Mutations in a nanobody modelled against a TusA-related sulfurtransferase

The target was a TusA-related sulfurtransferase from Clostridium gasigenes, or possibly one domain of it. The site lay mainly on its strands, extending onto a loop and a helix.

Target sequence: MILIDGRGLSCPQPVVLTKKGLVEDKKGIDILVDCNTAKQNIIRYCEGVGYKVTIESKDEDILLKIRK

Starting nanobody (VHH) sequence: QVQLVESGGGLVQAGGSLRLSCAASGLAFSDKATGWFRQAPGKEREFVAAIHRVGFTSYADSVKGRFTISRDNSKNTQYLQMNSLKPEDTAVYYCAAIDGGIWRRDDSSAYWGQGTQVTVSS

Predicted complex (target, then binder):
Amino acid sequence: MILIDGRGLSCPQPVVLTKKGLVEDKKGIDILVDCNTAKQNIIRYCEGVGYKVTIESKDEDILLKIRK
Amino acid sequence: QVQLVESGGGLVQAGGSLRLSCAASGLAFSDKATGWFRQAPGKEREFVAAIHRVGFTSYADSVKGRFTISRDNSKNTQYLQMNSLKPEDTAVYYCAAIDGGIWRRDDSSAYWGQGTQVTVSS
């Protein structure tokens, strides 16, 4: 399991980190983001490659749990 | 200088419970992702549970419903409550903390404790 804090990053970086993390751990990763655009981009990528995404939100923070 | 010190390990019968503690000095848990990893003899260190910086929790599938991670920021201590223990839970359990970024089992940027032995007899 890889845990990624992707908050405060520019728009493409959270998706880049997600891709790299999933190469390293195929079973899944957790990634923390702080904007809706990053959330939606990660969901689109992950579902496109066969992962399920579970979302937890608290205030402006969003945790994406990415699993097969 | 940073120290993470685990305690609460020991020998327990299958079906029993243990509570691990990890107290930190030289860093504050409140602004970090913290958690527990374990390593059985001859196996790679594996993820057990984590609390993310903002309080979200994650668990390995093998321990969901049996283990509970918690954190007391006023005591700078995290806990792992382990219920319904099985022989396959036998391992050295390591406390870990990281200040953002990416967290892996052998990440040199993470802080690690020395480990506490948990042995579950059948």

The target's strands presented nonpolar Met1, Ile2, Leu3, Ile4, Leu32 and Leu63 among charged residues such as Asp5, Asp30, Asp61, Lys65 and Arg67, with Arg7 in the loop and Glu24 in the helix. Numbering is sequential along each chain and follows no antibody scheme. All structures and outcomes were computed, so experiments might show otherwise. Each round mutated the best design so far, called the template.

In round 1, Val54Lys/Phe56His in CDR2 and Gly101Val in CDR3 together lowered predicted affinity. Binder Val54 and Phe56 had rested against target Leu32 and Asp61, and Gly101 had formed a backbone hydrogen bond with target Asp5. The variant could not be placed reliably, so lost nonpolar packing was only a possible explanation.

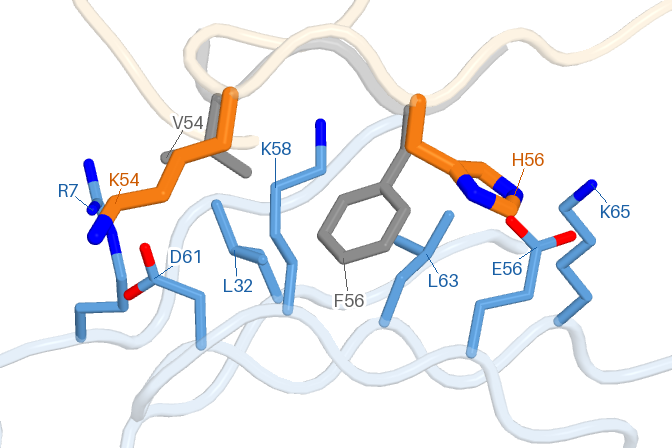
Phe56His and Val54Lys laid onto the template's pose near target Leu32, Lys58, Asp61 and Leu63, with old side chains gray, new ones orange and target residues blue. Only one of the repeated predictions is pictured each time, with dashes for its possible hydrogen bonds; a bond that most other predictions lack is treated as absent in the text.

In round 2, Arg53Gln/Arg104Lys was predicted to make the binder more potent, and the variant became the template. In CDR2, Gln53 lay against target Asp5, giving up a salt bridge to it but removing a positive charge near target Arg7. In CDR3, Lys104 kept the salt bridge to target Glu24. Neither mutation could be credited separately.

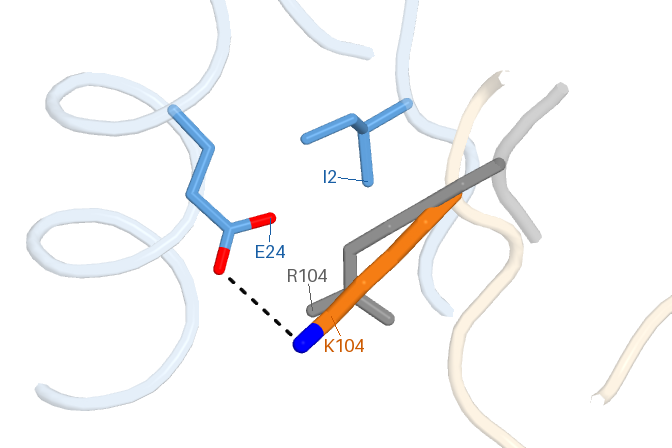
Arg104Lys with target Ile2 and Glu24.

Bearing Trp103Leu in CDR3, the round 3 binder was expected to bind more strongly and was carried forward. Leucine preserved both the backbone hydrogen bond and the packing with target Leu3, which binder Phe47 and Ala50 now also reached. The smaller side chain may have let these residues close around Leu3.

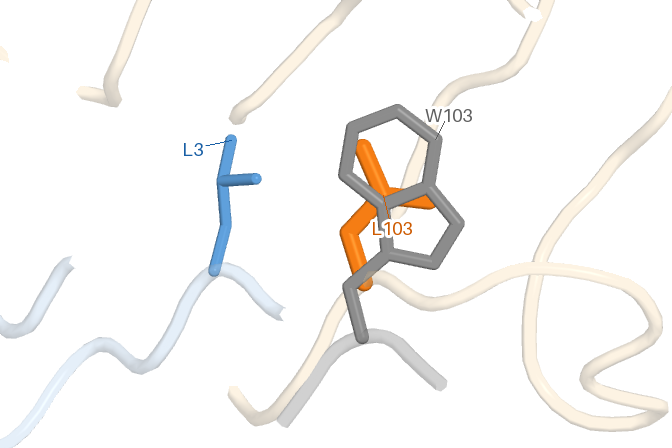
Trp103Leu with target Leu3.

With His52Phe in CDR2, computed affinity went down in round 4, and the template stood. Phenylalanine kept histidine's contacts with target Leu3, Asp30 and Leu63 and added Leu32, but lost the hydrogen bond to Asp30. A nonpolar ring against that carboxylate probably cost more than the extra packing returned.

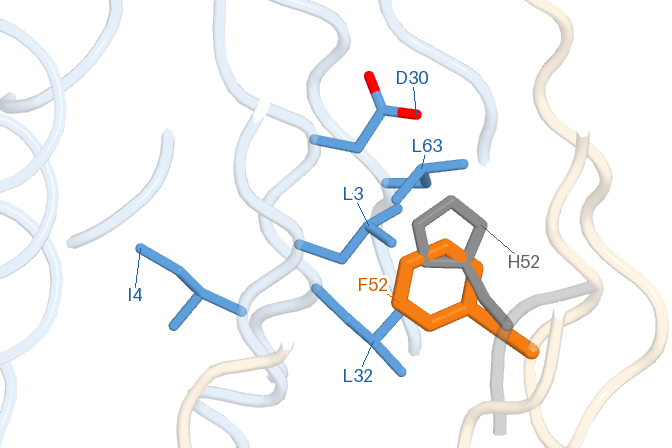
His52Phe among target Leu3, Asp30, Leu32 and Leu63.

In round 5, His52Phe/Gln53Arg left the binder less potent than the template in the model. The hydrogen bond to target Asp30 was again lost, and binder Arg53 sat near the like charge of target Arg7 without recovering its salt bridge to Asp5. Neither mutation was kept.

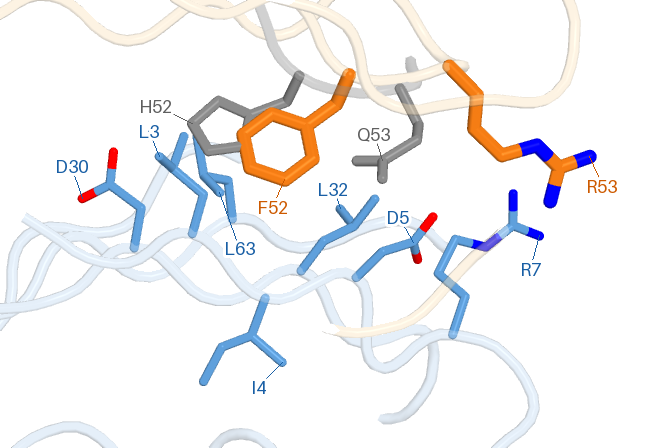
His52Phe/Gln53Arg near target Asp5, Arg7, Asp30 and Leu32.

Carrying His52Ser/Gly101His/Lys104Phe, the round 6 binder was predicted to bind far less strongly and was dropped. No dependable structure emerged. The mutations removed the side chains that had bonded to target Asp30 and Glu24, plausibly contributing to the loss.

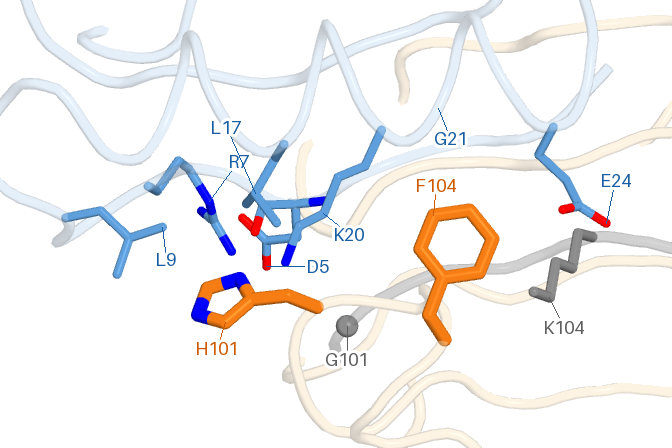
Gly101His and Lys104Phe near target Asp5, Leu9, Leu17 and Glu24.

For Gly101Ile alone, in round 7, predicted affinity stayed about level and the template was unchanged. Isoleucine leaned against target Asp5, while the backbone hydrogen bond made by glycine disappeared. The two effects may have cancelled.

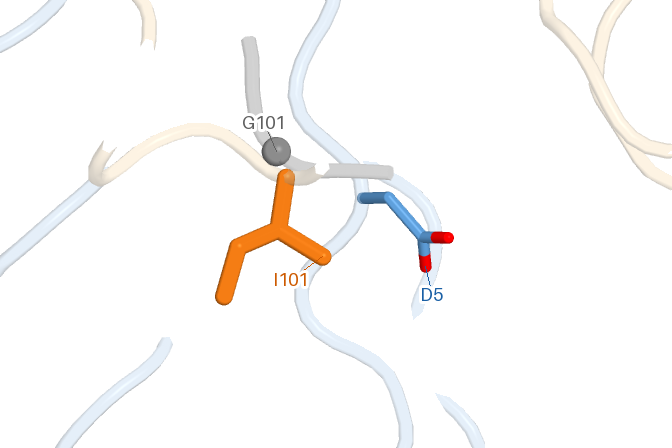
Gly101Ile with target Asp5.

In round 8, Ala33Phe/Asp99Leu/Gly101Ile raised modelled potency and supplied the next template. In CDR1, where alanine had made no lasting contact, Phe33 reached target Leu3, Ile4, Asp5 and Leu32. Binder Ile101 held the backbone bond to target Asp5, and Leu99 in CDR3 stayed off the interface. The new nonpolar packing may have outweighed the loss of binder His52's hydrogen bond to target Asp30, although its contribution was not isolated.

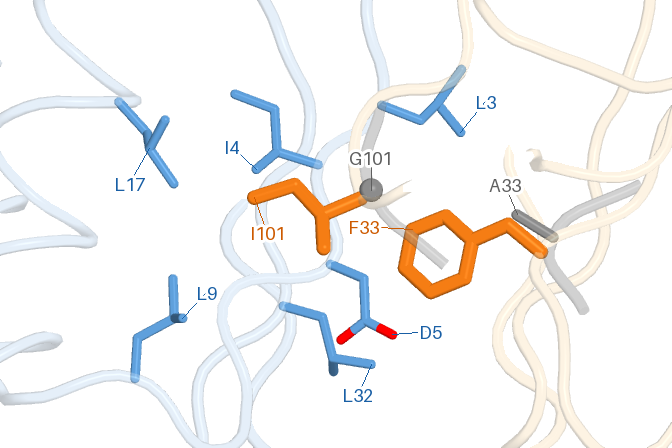
Ala33Phe and Gly101Ile with target Leu3, Ile4, Asp5 and Leu32.

With His52Ser/Ile102Leu, the round 9 binder was expected to bind far more weakly and was discarded. Binder position 52 only grazed the target before and after. In CDR3, Leu102 kept contact with target Ile4 and added Ile2, while binder Lys104 lost its packing against target Glu24. These modest shifts did not explain so large a decline.

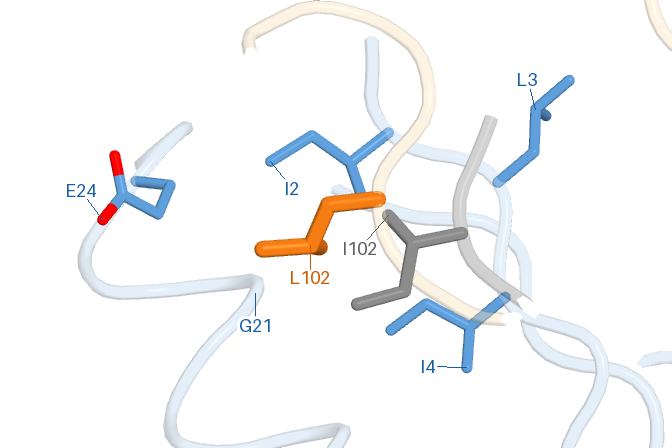
Ile102Leu near target Ile2, Ile4 and Glu24.

After Phe56Tyr/Ile101Leu/Asp106Asn in round 10, computed affinity fell sharply, so the template remained. Tyr56 gained a hydrogen bond to the backbone of target Ser57 but lost phenylalanine's packing with Leu32, Lys58 and Asp61. Binder Leu101 reached target Leu9, and Asn106 in CDR3 removed a negative charge near target Glu24. Both looked benign, making the tyrosine the likeliest, though unproven, cause.

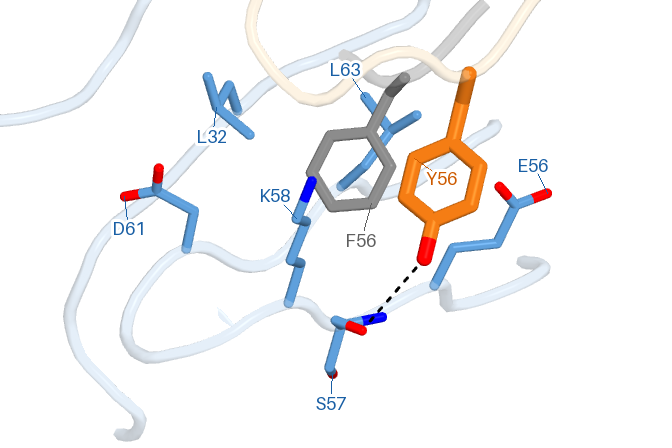
Phe56Tyr with target Leu32, Glu56, Ser57 and Leu63.

In round 11, Phe33Trp/Ser58Lys/Lys104Leu was predicted to leave the binder far less potent, with no reliable placement, and was not retained. It replaced binder Ser58 in CDR2, which had hydrogen-bonded to target Asp30, and removed the charge paired with target Glu24. Tryptophan may also have crowded the surface around target Leu3.

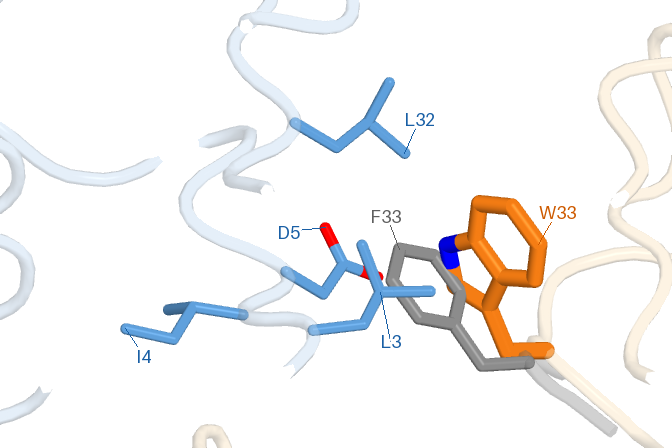
Phe33Trp near target Leu3, Ile4, Asp5 and Leu32.

Bearing Phe56Trp, the round 12 binder had about the same modelled binding strength, and phenylalanine stayed. Both rings covered target Leu32, Glu56, Ser57, Lys58, Asp61 and Leu63, suggesting that this surface accepted a larger aromatic group without rewarding it.

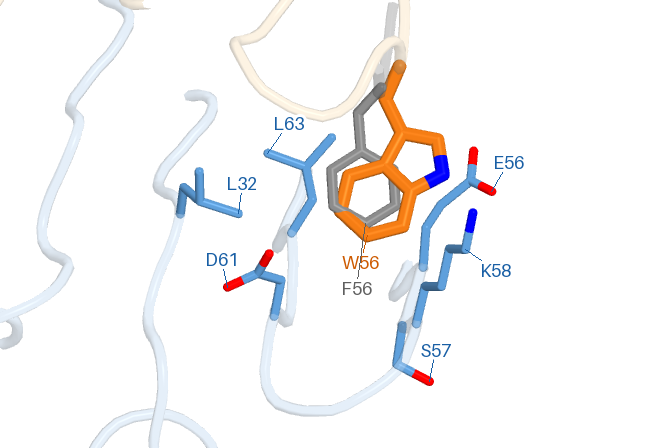
Phe56Trp with target Leu32, Lys58, Asp61 and Leu63.

With Gln53Arg/Ile98Pro in round 13, predicted affinity went up, and both mutations entered the template. Glutamine had only brushed target Arg7, whereas arginine formed a salt bridge to target Asp61 despite the like charge of Arg7 nearby. Binder His52 gained hydrogen bonds to target Asp5 and Arg7. Position 98 made no steady contact with either residue type, but proline may have stiffened CDR3. Since round 2 had improved while removing Arg53, the arginine could not be credited alone.

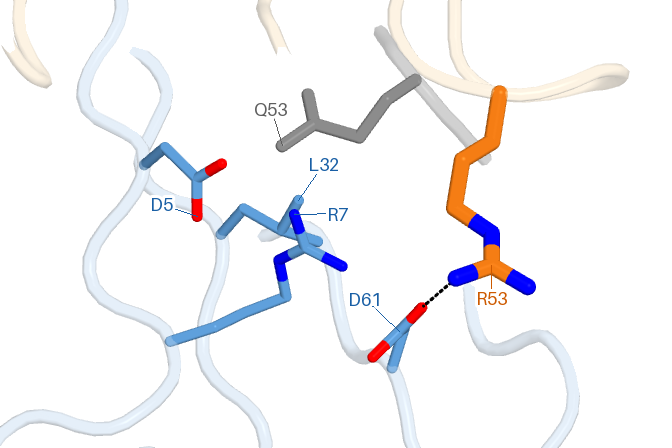
Gln53Arg near target Asp5, Arg7 and Asp61.

In round 14, Phe33Leu increased expected potency over the template and was adopted. Leucine kept contact with target Leu3, Ile4 and Asp5 but released Leu32. Binder His52 exchanged its new hydrogen bonds for packing against target Leu3 and Leu63, and binder Arg53 bridged to target Asp5. A smaller nonpolar group apparently let its neighbours settle more favorably.

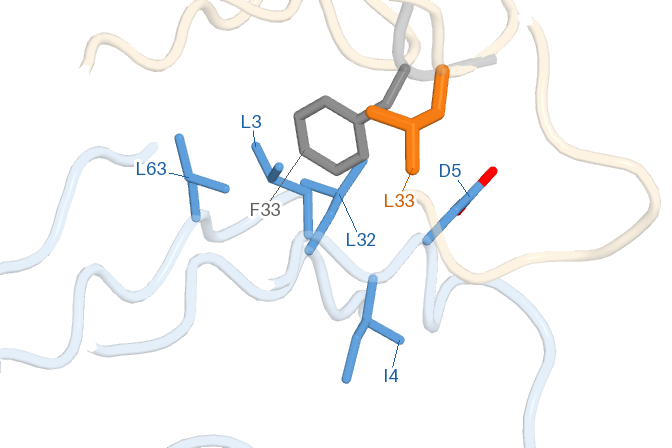
Phe33Leu with target Leu3, Ile4, Asp5 and Leu32.

Carrying Leu103Ala, the round 15 binder was computed to bind far less strongly and was set aside. Alanine still touched target Leu3 and kept the backbone bond, but binder Leu33 lost target Ile4 and Asp5, and binder His52 lost target Leu3. Leucine's bulk thus seemed to support the surrounding cluster.

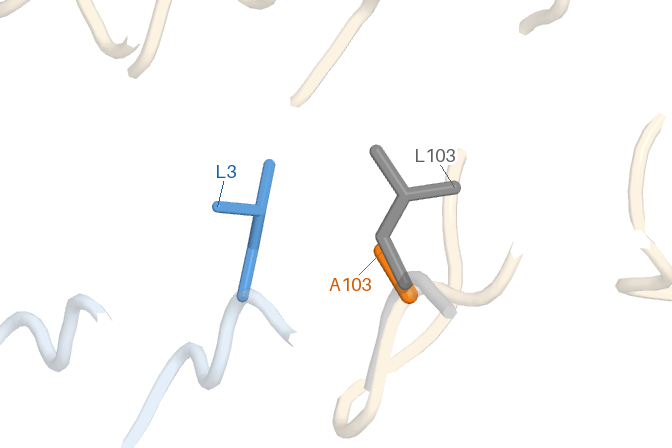
Leu103Ala with target Leu3.

For Leu103Pro in round 16, predicted affinity dropped steeply, and leucine was retained. The complex could not be modelled with confidence. Proline lacks an amide hydrogen and restricts the main chain, so it probably disrupted backbone pairing with target Leu3.

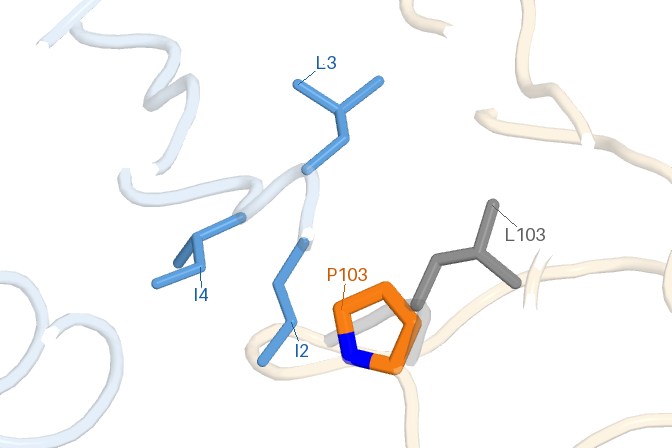
Leu103Pro near target Ile2, Leu3 and Ile4.

In round 17, Ser58Arg/Tyr59Trp in CDR2 reduced modelled potency and was not kept. Arg58 replaced serine's hydrogen bond to target Asp30 with a salt bridge and broader packing, but approached target Lys65 and Arg67. Binder Trp59 lost tyrosine's faint contacts with target Met1 and Arg67. Repulsion from the basic residues may have outweighed the new bridge.

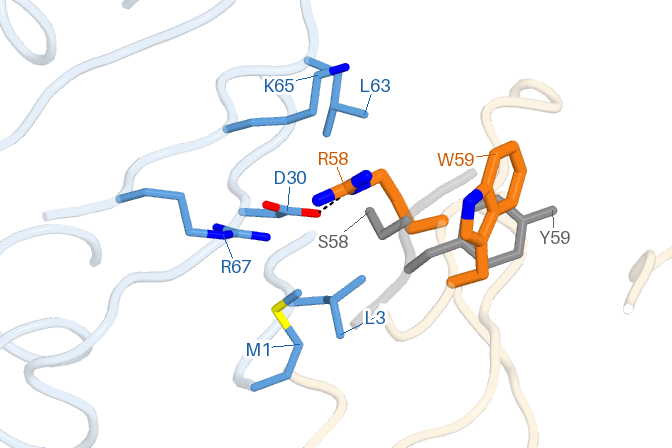
Ser58Arg/Tyr59Trp near target Met1, Asp30, Lys65 and Arg67.

Bearing Arg53Tyr/Thr57Val in CDR2, the round 18 binder was predicted to bind less strongly, leaving the template in place. Tyr53 lay against target Arg7 but could not sustain the salt bridge to Asp5, with which binder Leu33 also lost contact. A backbone hydrogen bond from binder Val57 to target Lys65 apparently did not compensate.

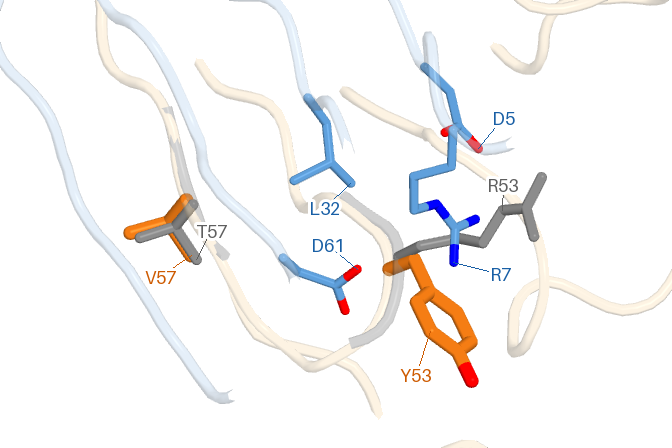
Arg53Tyr/Thr57Val with target Asp5, Arg7, Leu32 and Asp61.

With Arg53Asp/Ile102Leu/Asp106Gly in round 19, computed affinity fell greatly and the variant was rejected. Asp53 bridged to target Arg7 instead of Asp5, binder Leu102 touched target Ile2 instead of Ile4, and Gly106 removed the like charge near target Glu24. The charge changes looked favorable and did not account for the decline. Ile102Leu had also featured in the large loss of round 9, which made it a suspect.

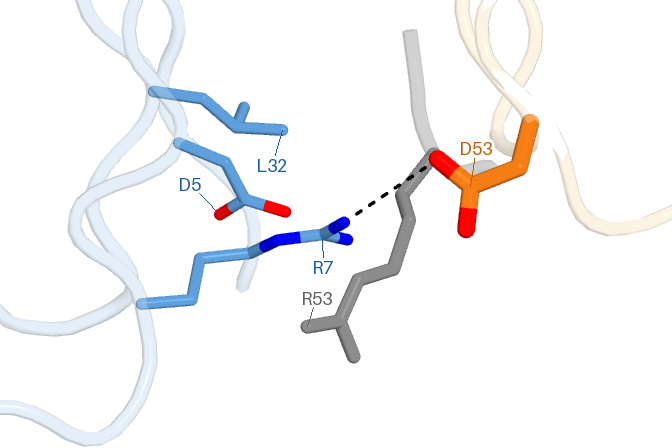
Arg53Asp near target Asp5, Arg7 and Leu32.

The best design overall came from round 14. It carried Ala33Leu/Ile98Pro/Asp99Leu/Gly101Ile/Trp103Leu/Arg104Lys, with position 53 back at the original arginine. Its interface was modelled confidently, and it was predicted to bind far better than the starting nanobody.

Final sequence: QVQLVESGGGLVQAGGSLRLSCAASGLAFSDKLTGWFRQAPGKEREFVAAIHRVGFTSYADSVKGRFTISRDNSKNTQYLQMNSLKPEDTAVYYCAAPLGIILKRDDSSAYWGQGTQVTVSS

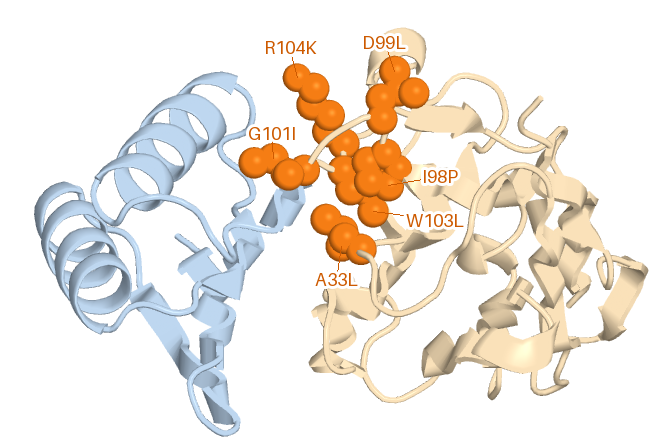
The whole final complex, with the target pale blue, the binder pale orange and side chains that differ from the start as orange spheres.

Overall, the predictions favored a binder that paired its CDR3 backbone, at positions 101 and 103, with target Asp5 and Leu3, and surrounded Leu3 with well-fitted side chains. Leucine was the preferred size at binder positions 33 and 103, alongside framework Phe47 and His52. The interface also rested on isoleucine at 102 against target Ile4, phenylalanine or tryptophan at 56 over target Leu32 and Leu63, a small hydrogen-bonding residue at 58 for target Asp30, and a positive charge at 104 for target Glu24. Arginine at 53 could pair with target Asp5 or Asp61, though its value appeared to depend on its neighbours.

The predictions most clearly disfavored alanine or proline at binder position 103 and phenylalanine at 52. On the weaker evidence of combined mutations, they also argued against serine at 52, histidine or tyrosine at 56, a long basic side chain at 58, leucine at 102 and a nonpolar residue at 104.